Scientist: The target is the gamma subunit of sarcosine oxidase from Jannaschia seohaensis.

Target sequence: MRDRGPHWPPETEVPEPVAFGGTILSRIRPERQTLVSGPGVLSHPGPPQIGWPEIGPEGPVALRLRRDRVLLVDGPVMAEGWDAATGCAVTDMGSGLAVLQIKGPAAFDIVGRGAELSLDTPSRSVARLVFGLEVALYRHGQADRIRLHVDRSLTGTLWAALQDAASV

Starting minibinder sequence: SSETEQLLAFLRMLLEDLEVYLNGLEYNGRPPPNPVDFYYFFKMIHRVAAEFGDDDDDEPPPPPPDPEVIKRQMKLVQDLIDDLEQ

Computed backbone of the complex, before any changes:
């Protein structure tokens, strides 16, 4: 991978958690992020599948990205490649997606300031544009605990945008 | 066989995804909104290709996408489809 190092987004340093009154912005490091892709993936058993604005479980969750793509967060260990038993491809995403969390009374309003589609609009998919960035946006365990999965190279950009939005 | 039919369905899905991606890149200057990085999309294609008779699973992930890289990946997927249908 040495010659392709310049082609990968560099891992962006993220500062320590920041508090805005009772609301906290922090970086979360899930144990696993696994993309499962296939024409029937939404019909397969697994962790609870969620869209927006469903409140996901505290444990493993399946984030619906598209009708044929689901991101498992903290799901079971799965071998990468084609899984003939389920007709799906399995891809390890743990090194490619960073996870930011904003939790507290202002979390919904702060994220909402950047959401191109109103957060009051439900969707079967968690895929959204927030502050012009492509994210998986969902509630984890609690209504005011919002997580955003973003391309690792954009971690700093998303962090700065959330911090700026919180500093009205 | 049933396995071959499942693989063909998946490869046709990938080909459609590549076409959508290419169209977004050529006409809008960027792909449609998608939280999955381009690297991981192509990682998926290369892992599937390695499992079905291509010895390229050690191949490094492709560079950041441009239309020609996308077209090459479309040819790879189409060639796999053609081989499986023979």
């Amino acid at each position: 991978m040495r010659d392709r190092g310049p082609h990968w987004p560099p891992e962006t340093e993220v500062p320590e958690p920041v508090a805005f009154g009772g609301t906290i912005l922090s970086r979360i490091r899930p144990e696993r992020q696994t993309l499962v892709s296939g024409p029937g993936v939404l019909s397969h058993p697994g962790p609870p599948q969620i869209g927006w604005p469903e409140i996901g479980p505290e444990g493993p969750v399946a984030l619906r990205l598209r009708r044929d793509r689901v991101l498992l967060v903290d799901g079971p260990v799965m071998a990468e490649g084609w899984d003939a038993a389920t007709g799906c491809a399995v891809t390890d995403m743990g090194s490619g997606l960073a996870v930011l969390q904003i939790k507290g009374p202002a979390a919904f309003d702060i994220v909402g300031r950047g959401a191109e589609l109103s957060l009051d609009t439900p969707s079967r998919s968690v895929a959204r544009l927030v502050f012009g960035l492509e994210v998986a946006l969902y509630r984890h365990g609690q209504a005011d605990r919002i997580r955003l999965h973003v391309d690792r190279s954009l971690t700093g950009t998303l962090w700065a945008a959330l911090q700026d939005a919180a500093s009205v | 066989s049933s396995e071959t039919e499942q693989l063909l369905a998946f490869l046709r899905m990938l080909l459609e995804d590549l076409e959508v991606y290419l169209n977004g890149l050529e006409y809008n200057g960027r792909p449609p909104p998608n939280p999955v990085d381009f690297y991981y999309f192509f990682k998926m294609i290369h892992r599937v290709a390695a499992e079905f008779g291509d010895d390229d699973d050690d191949e490094p992930p492709p560079p950041p996408p441009d239309p020609e890289v996308i077209k090459r990946q479309m040819k790879l997927v189409q060639d796999l489809i053609d081989d499986l249908e023979q």

Colleague: All structures and binding outcomes here are computed predictions, not laboratory measurements.

Scientist: The first trial changes the binder's E to Q at position 51, in helix 2. What happens?

Colleague: Predicted affinity increases. The starting design has no reliable placement on the target, whereas Q51 now rests against target G81 and W82 and hydrogen-bonds to the W82 backbone. A neutral amide may suit this loop better than an acid, given target E80 nearby. This becomes the template, the best design so far, on which the next trial builds.

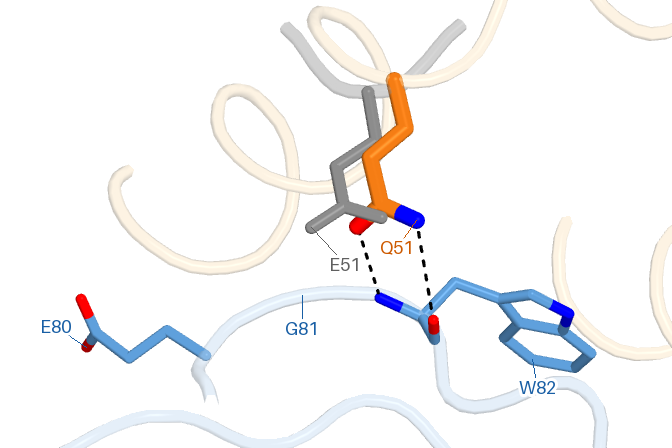
E to Q at position 51 beside target E80, G81 and W82, with the old side chain gray, the new one orange and target residues blue. Only one of the repeated predictions is pictured each time, with dashes for its possible hydrogen bonds; the text goes by what most predictions agree on, which may be fewer bonds.

Scientist: What about P to Q at position 35 together with V to L at position 48, both in helix 2?

Colleague: The pair brings a predicted gain and becomes the template. P35 touches target A127 and V135, while Q35 hydrogen-bonds to target S153. L48 only grazes target W82, which V48 sits against. The binder also repositions: its Y40 trades a hydrogen bond to the target's M93 backbone for one to S37, and meets target L35 and R69. Neither substitution can be credited alone.

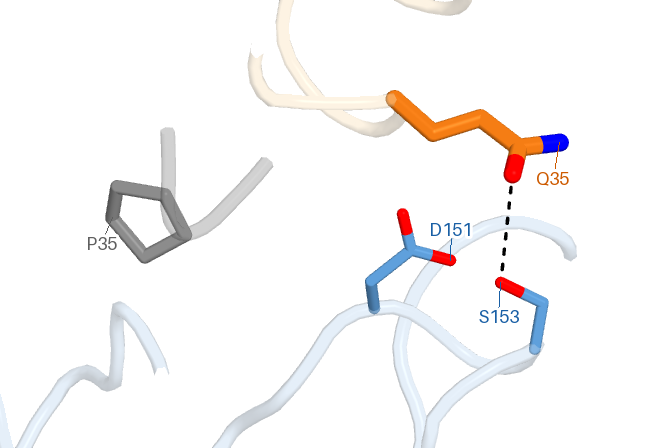
P to Q at position 35 near target D151 and S153, with the old binder overlaid on the new pose.

Scientist: And L to M at position 7, in helix 1?

Colleague: Predicted binding is about the same, so the template stays. Both side chains lie against target W82, and methionine is plausibly just another hydrophobic partner for that ring. Binder A9 picks up target P39, while binder E3 leaves target A84.

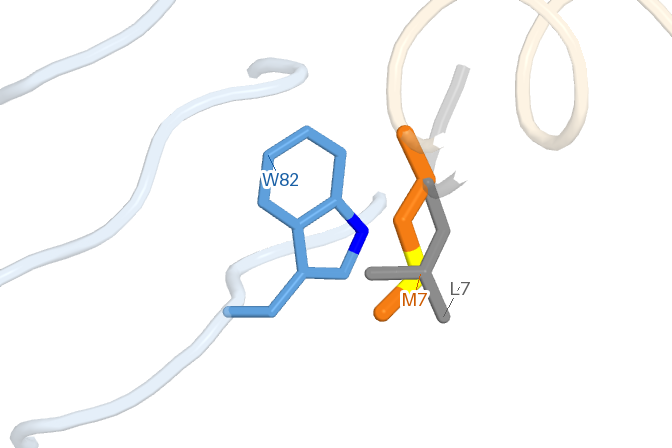
L to M at position 7 beside target W82.

Scientist: How does Y to K at position 39, in helix 2, fare?

Colleague: It causes a large predicted loss and is dropped. The tyrosine lies against target W8 and G96; the lysine forms a salt bridge with target D151 instead. The binder moves, and its Y40 loses target L35, S37 and R69. Apparently the new charge pair cannot replace a broad aromatic surface that helps seat the helix.

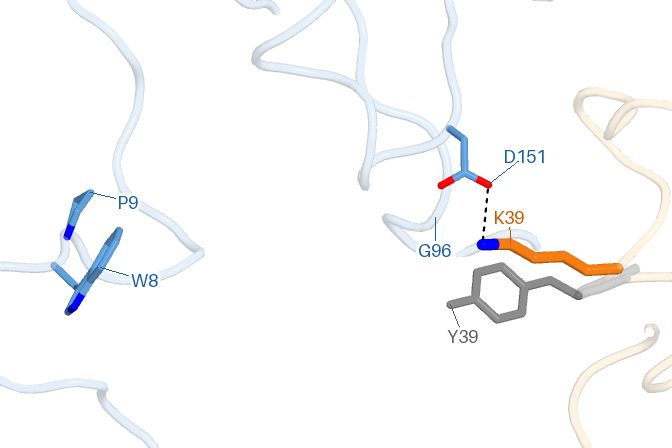
Y to K at position 39 among target W8, P9, G96 and D151.

Scientist: What does L to K at position 7 do?

Colleague: That design is expected to be a weaker binder, so leucine stays. Lysine still reaches target W82, but the binder settles differently. Its F41 and L48 gain contacts, while its Y40 again loses target L35, S37 and R69. Since methionine is tolerated, the charge is the likely problem.

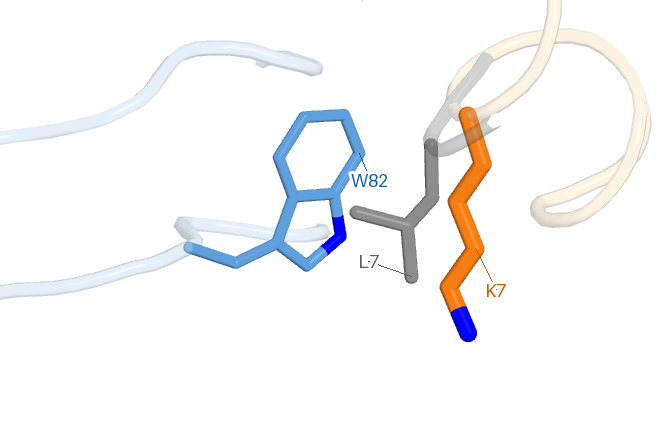
L to K at position 7 beside target W82.

Scientist: Next is V to I at position 36, in helix 2.

Colleague: Predicted affinity holds steady, and the template is unchanged. Valine touches target L97 and D151, isoleucine only L97. Binder Q6 and M13 also lose target W82 and P39, respectively. The extra carbon seems to buy nothing.

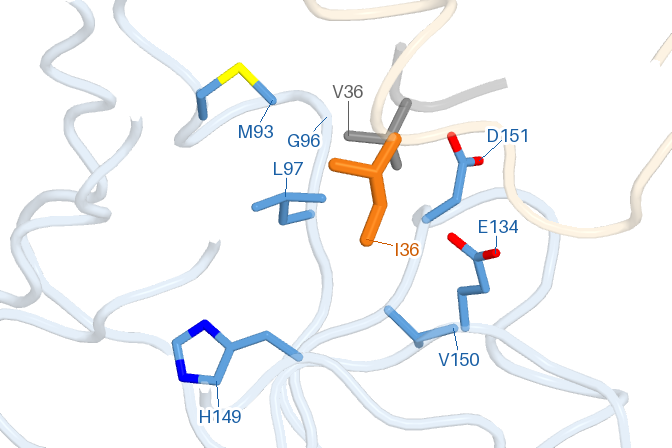
V to I at position 36 among target M93, G96, L97, E134, H149, V150 and D151.

Scientist: And V to A at position 36?

Colleague: This one is predicted to bind better and becomes the template. Alanine keeps the contact with target D151 and gives up L97, so the contacts alone don't explain the gain. Valine and isoleucine both branch next to the backbone, and small, helix-friendly alanine may simply fit more comfortably.

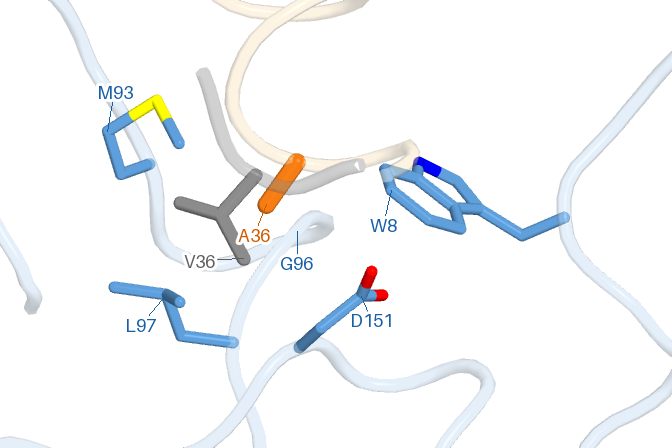
V to A at position 36 among target W8, M93, G96, L97 and D151.

Scientist: Does L to M at position 7 behave differently on this template?

Colleague: No, there is again no appreciable predicted change. Methionine meets target W82 just as leucine does, and the template keeps L7.

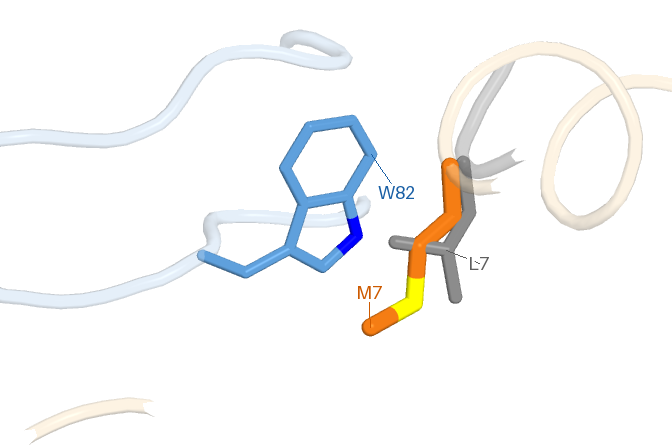
L to M at position 7 next to target W82.

Scientist: What about P to E at position 61, in the binder's long loop?

Colleague: Predicted binding stays level, so proline remains. It touches target R4, whereas glutamate touches target H7 and forms no salt bridge. This loop-to-loop contact probably contributes little.

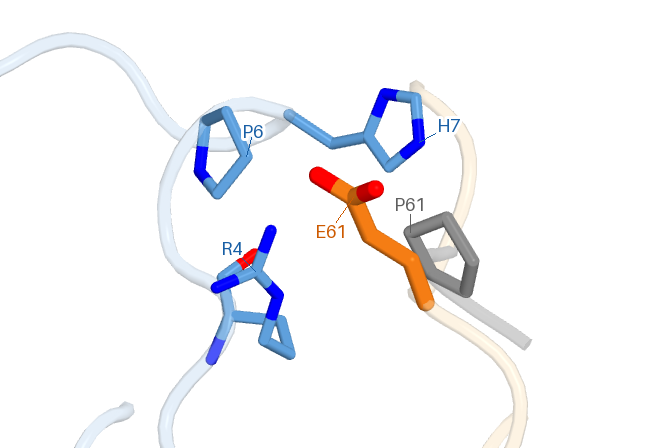
P to E at position 61 near target R4, P6 and H7.

Scientist: And R to H at position 47, in helix 2?

Colleague: It makes no real difference to predicted affinity and isn't kept. Both residues lie against target E80 and G81. The template's arginine has no salt bridge there, which may be why its charge is dispensable.

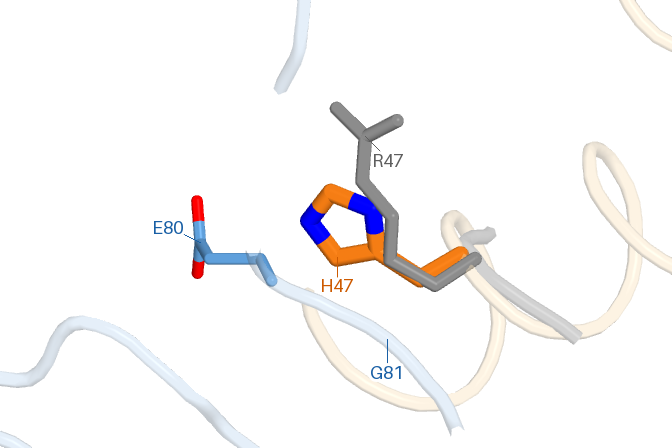
R to H at position 47 beside target E80 and G81.

Scientist: Now take Y to E at position 40 with K to R at position 43, both in helix 2.

Colleague: Predicted affinity decreases, and the template stays. Y40 contacts target L35, R69, T91 and M93 and hydrogen-bonds to S37. Glutamate keeps L35 and M93 and forms a salt bridge with R69, but loses T91 and S37, while binder D37 loses its own bridge to R69. R43 retains the lysine's bridge to target E80 and adds a bridge and a backbone hydrogen bond with target D92. The added charge pairs may not make up for the missing ring, though this trial cannot separate the substitutions.

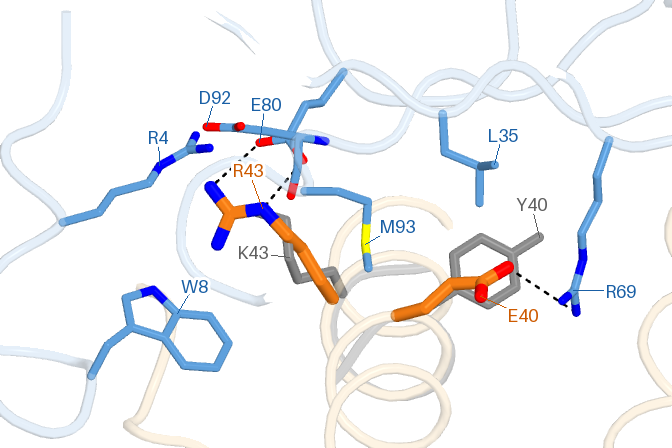
Y to E at position 40 and K to R at position 43, with target R4, W8, L35, R69, E80, D92 and M93.

Scientist: What if K to R at position 43 is paired with P to E at position 61?

Colleague: The predicted result matches the template, and neither is adopted. Like lysine, R43 bridges to target E80 and touches T91 and D92; it also hydrogen-bonds to the D92 backbone. E61 finds no lasting partner. Either positive residue seems to serve at 43, which points to position 40 for the previous loss.

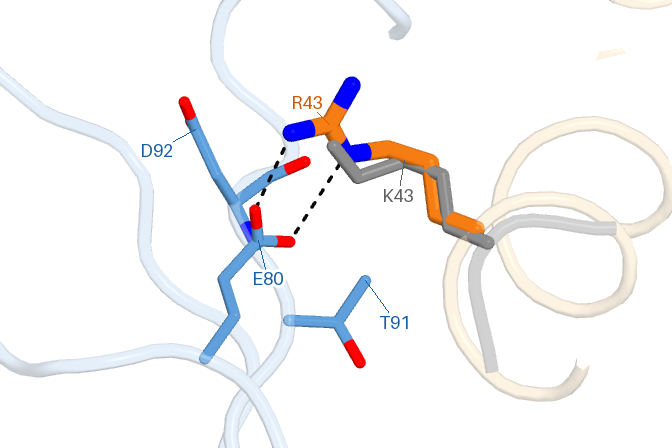
K to R at position 43 beside target E80, T91 and D92.

Scientist: How about Q to L at position 35?

Colleague: Predicted affinity barely moves, so glutamine stays. In the current template this residue hydrogen-bonds to target D151 through the backbone, and leucine does the same, which may explain the tolerance. Binder F38 also gains a contact with target W8.

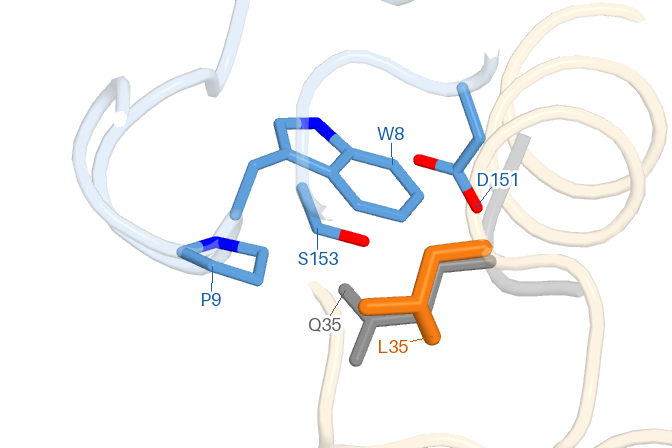
Q to L at position 35 near target W8, P9, D151 and S153.

Scientist: And L to M at position 7 combined with Y to E at position 40?

Colleague: The design is predicted to bind far worse and is set aside. M7 still meets target W82, although binder Q6 loses it. E40 again gives up target S37 and T91 and takes over R69 from binder D37. Because methionine alone is neutral, losing the tyrosine is the likely cause. The contacts don't clearly show why this drop exceeds the earlier one with E40.

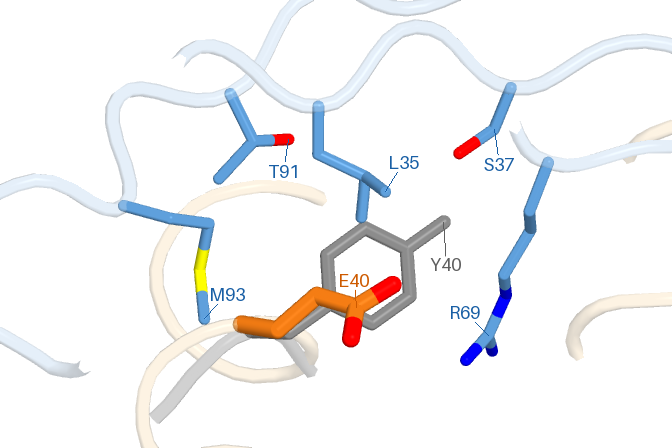
Y to E at position 40 among target L35, S37, R69, T91 and M93.

Scientist: What about M to L at position 44 with R to N at position 47, both in helix 2?

Colleague: There is neither a predicted gain nor a loss, and the template stands. M44 rests on target A89, while leucine only brushes A89 and T91. Asparagine makes just light contact with target E80, G81 and V90. Meanwhile binder F10 gains target G38, and binder K43 hydrogen-bonds to the target's D92 backbone, perhaps offsetting the looser fit.

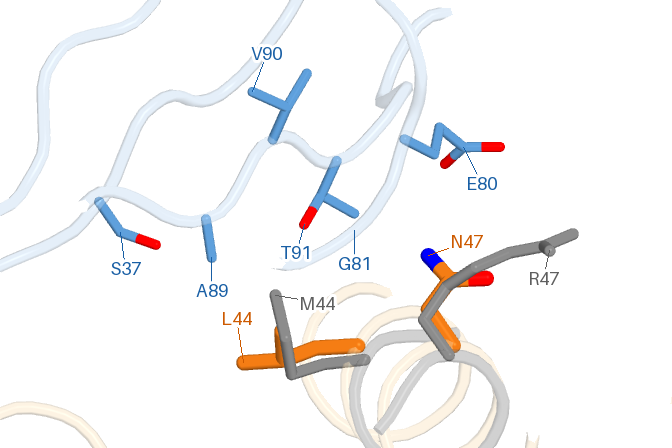
R to N at position 47 and M to L at position 44, with target S37, E80, G81, A89, V90 and T91.

Scientist: Which design comes out best overall?

Colleague: The one carrying Q35, A36, L48 and Q51. It is expected to be a far stronger binder than the start, and its interface is modelled with confidence.

Final sequence: SSETEQLLAFLRMLLEDLEVYLNGLEYNGRPPPNQADFYYFFKMIHRLAAQFGDDDDDEPPPPPPDPEVIKRQMKLVQDLIDDLEQ

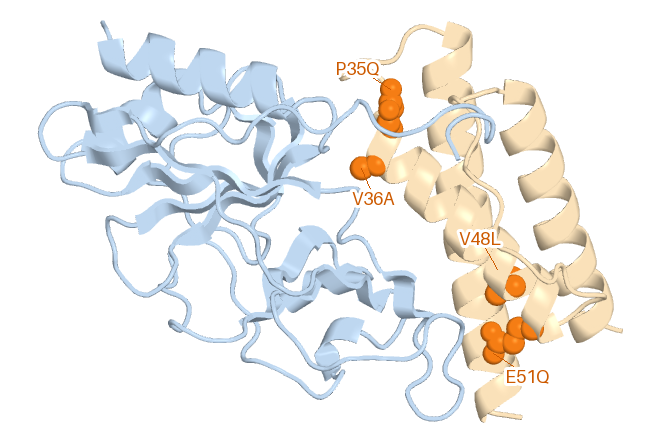
The final complex, with the target pale blue, the binder pale orange and side chains that differ from the start as orange spheres.

Scientist: So what does this target want from a binder?

Colleague: The predictions favor two tyrosines on helix 2. Binder Y39 covers target W8, M93, S95 and G96, while binder Y40 spans target L35, R69, T91 and M93 and hydrogen-bonds to S37. They also favor a small residue at 36, beside target D151, and uncharged partners for target W82: leucine or methionine at 7 and glutamine at 51. Binder F10 and F52 touch that tryptophan too, but are untested.

Charge pairs surround these contacts. Lysine or arginine at 43 meets target E80. Binder D17 bridges to target R66 and R69, and binder D37 to R69, though neither acid is varied. Positions 35, 44, 47 and 61 tolerate the alternatives tried on the later template.

The predictions argue against lysine at 7, returning to glutamate at 51 and, above all, trading either tyrosine for a charged residue, even one that forms a new salt bridge.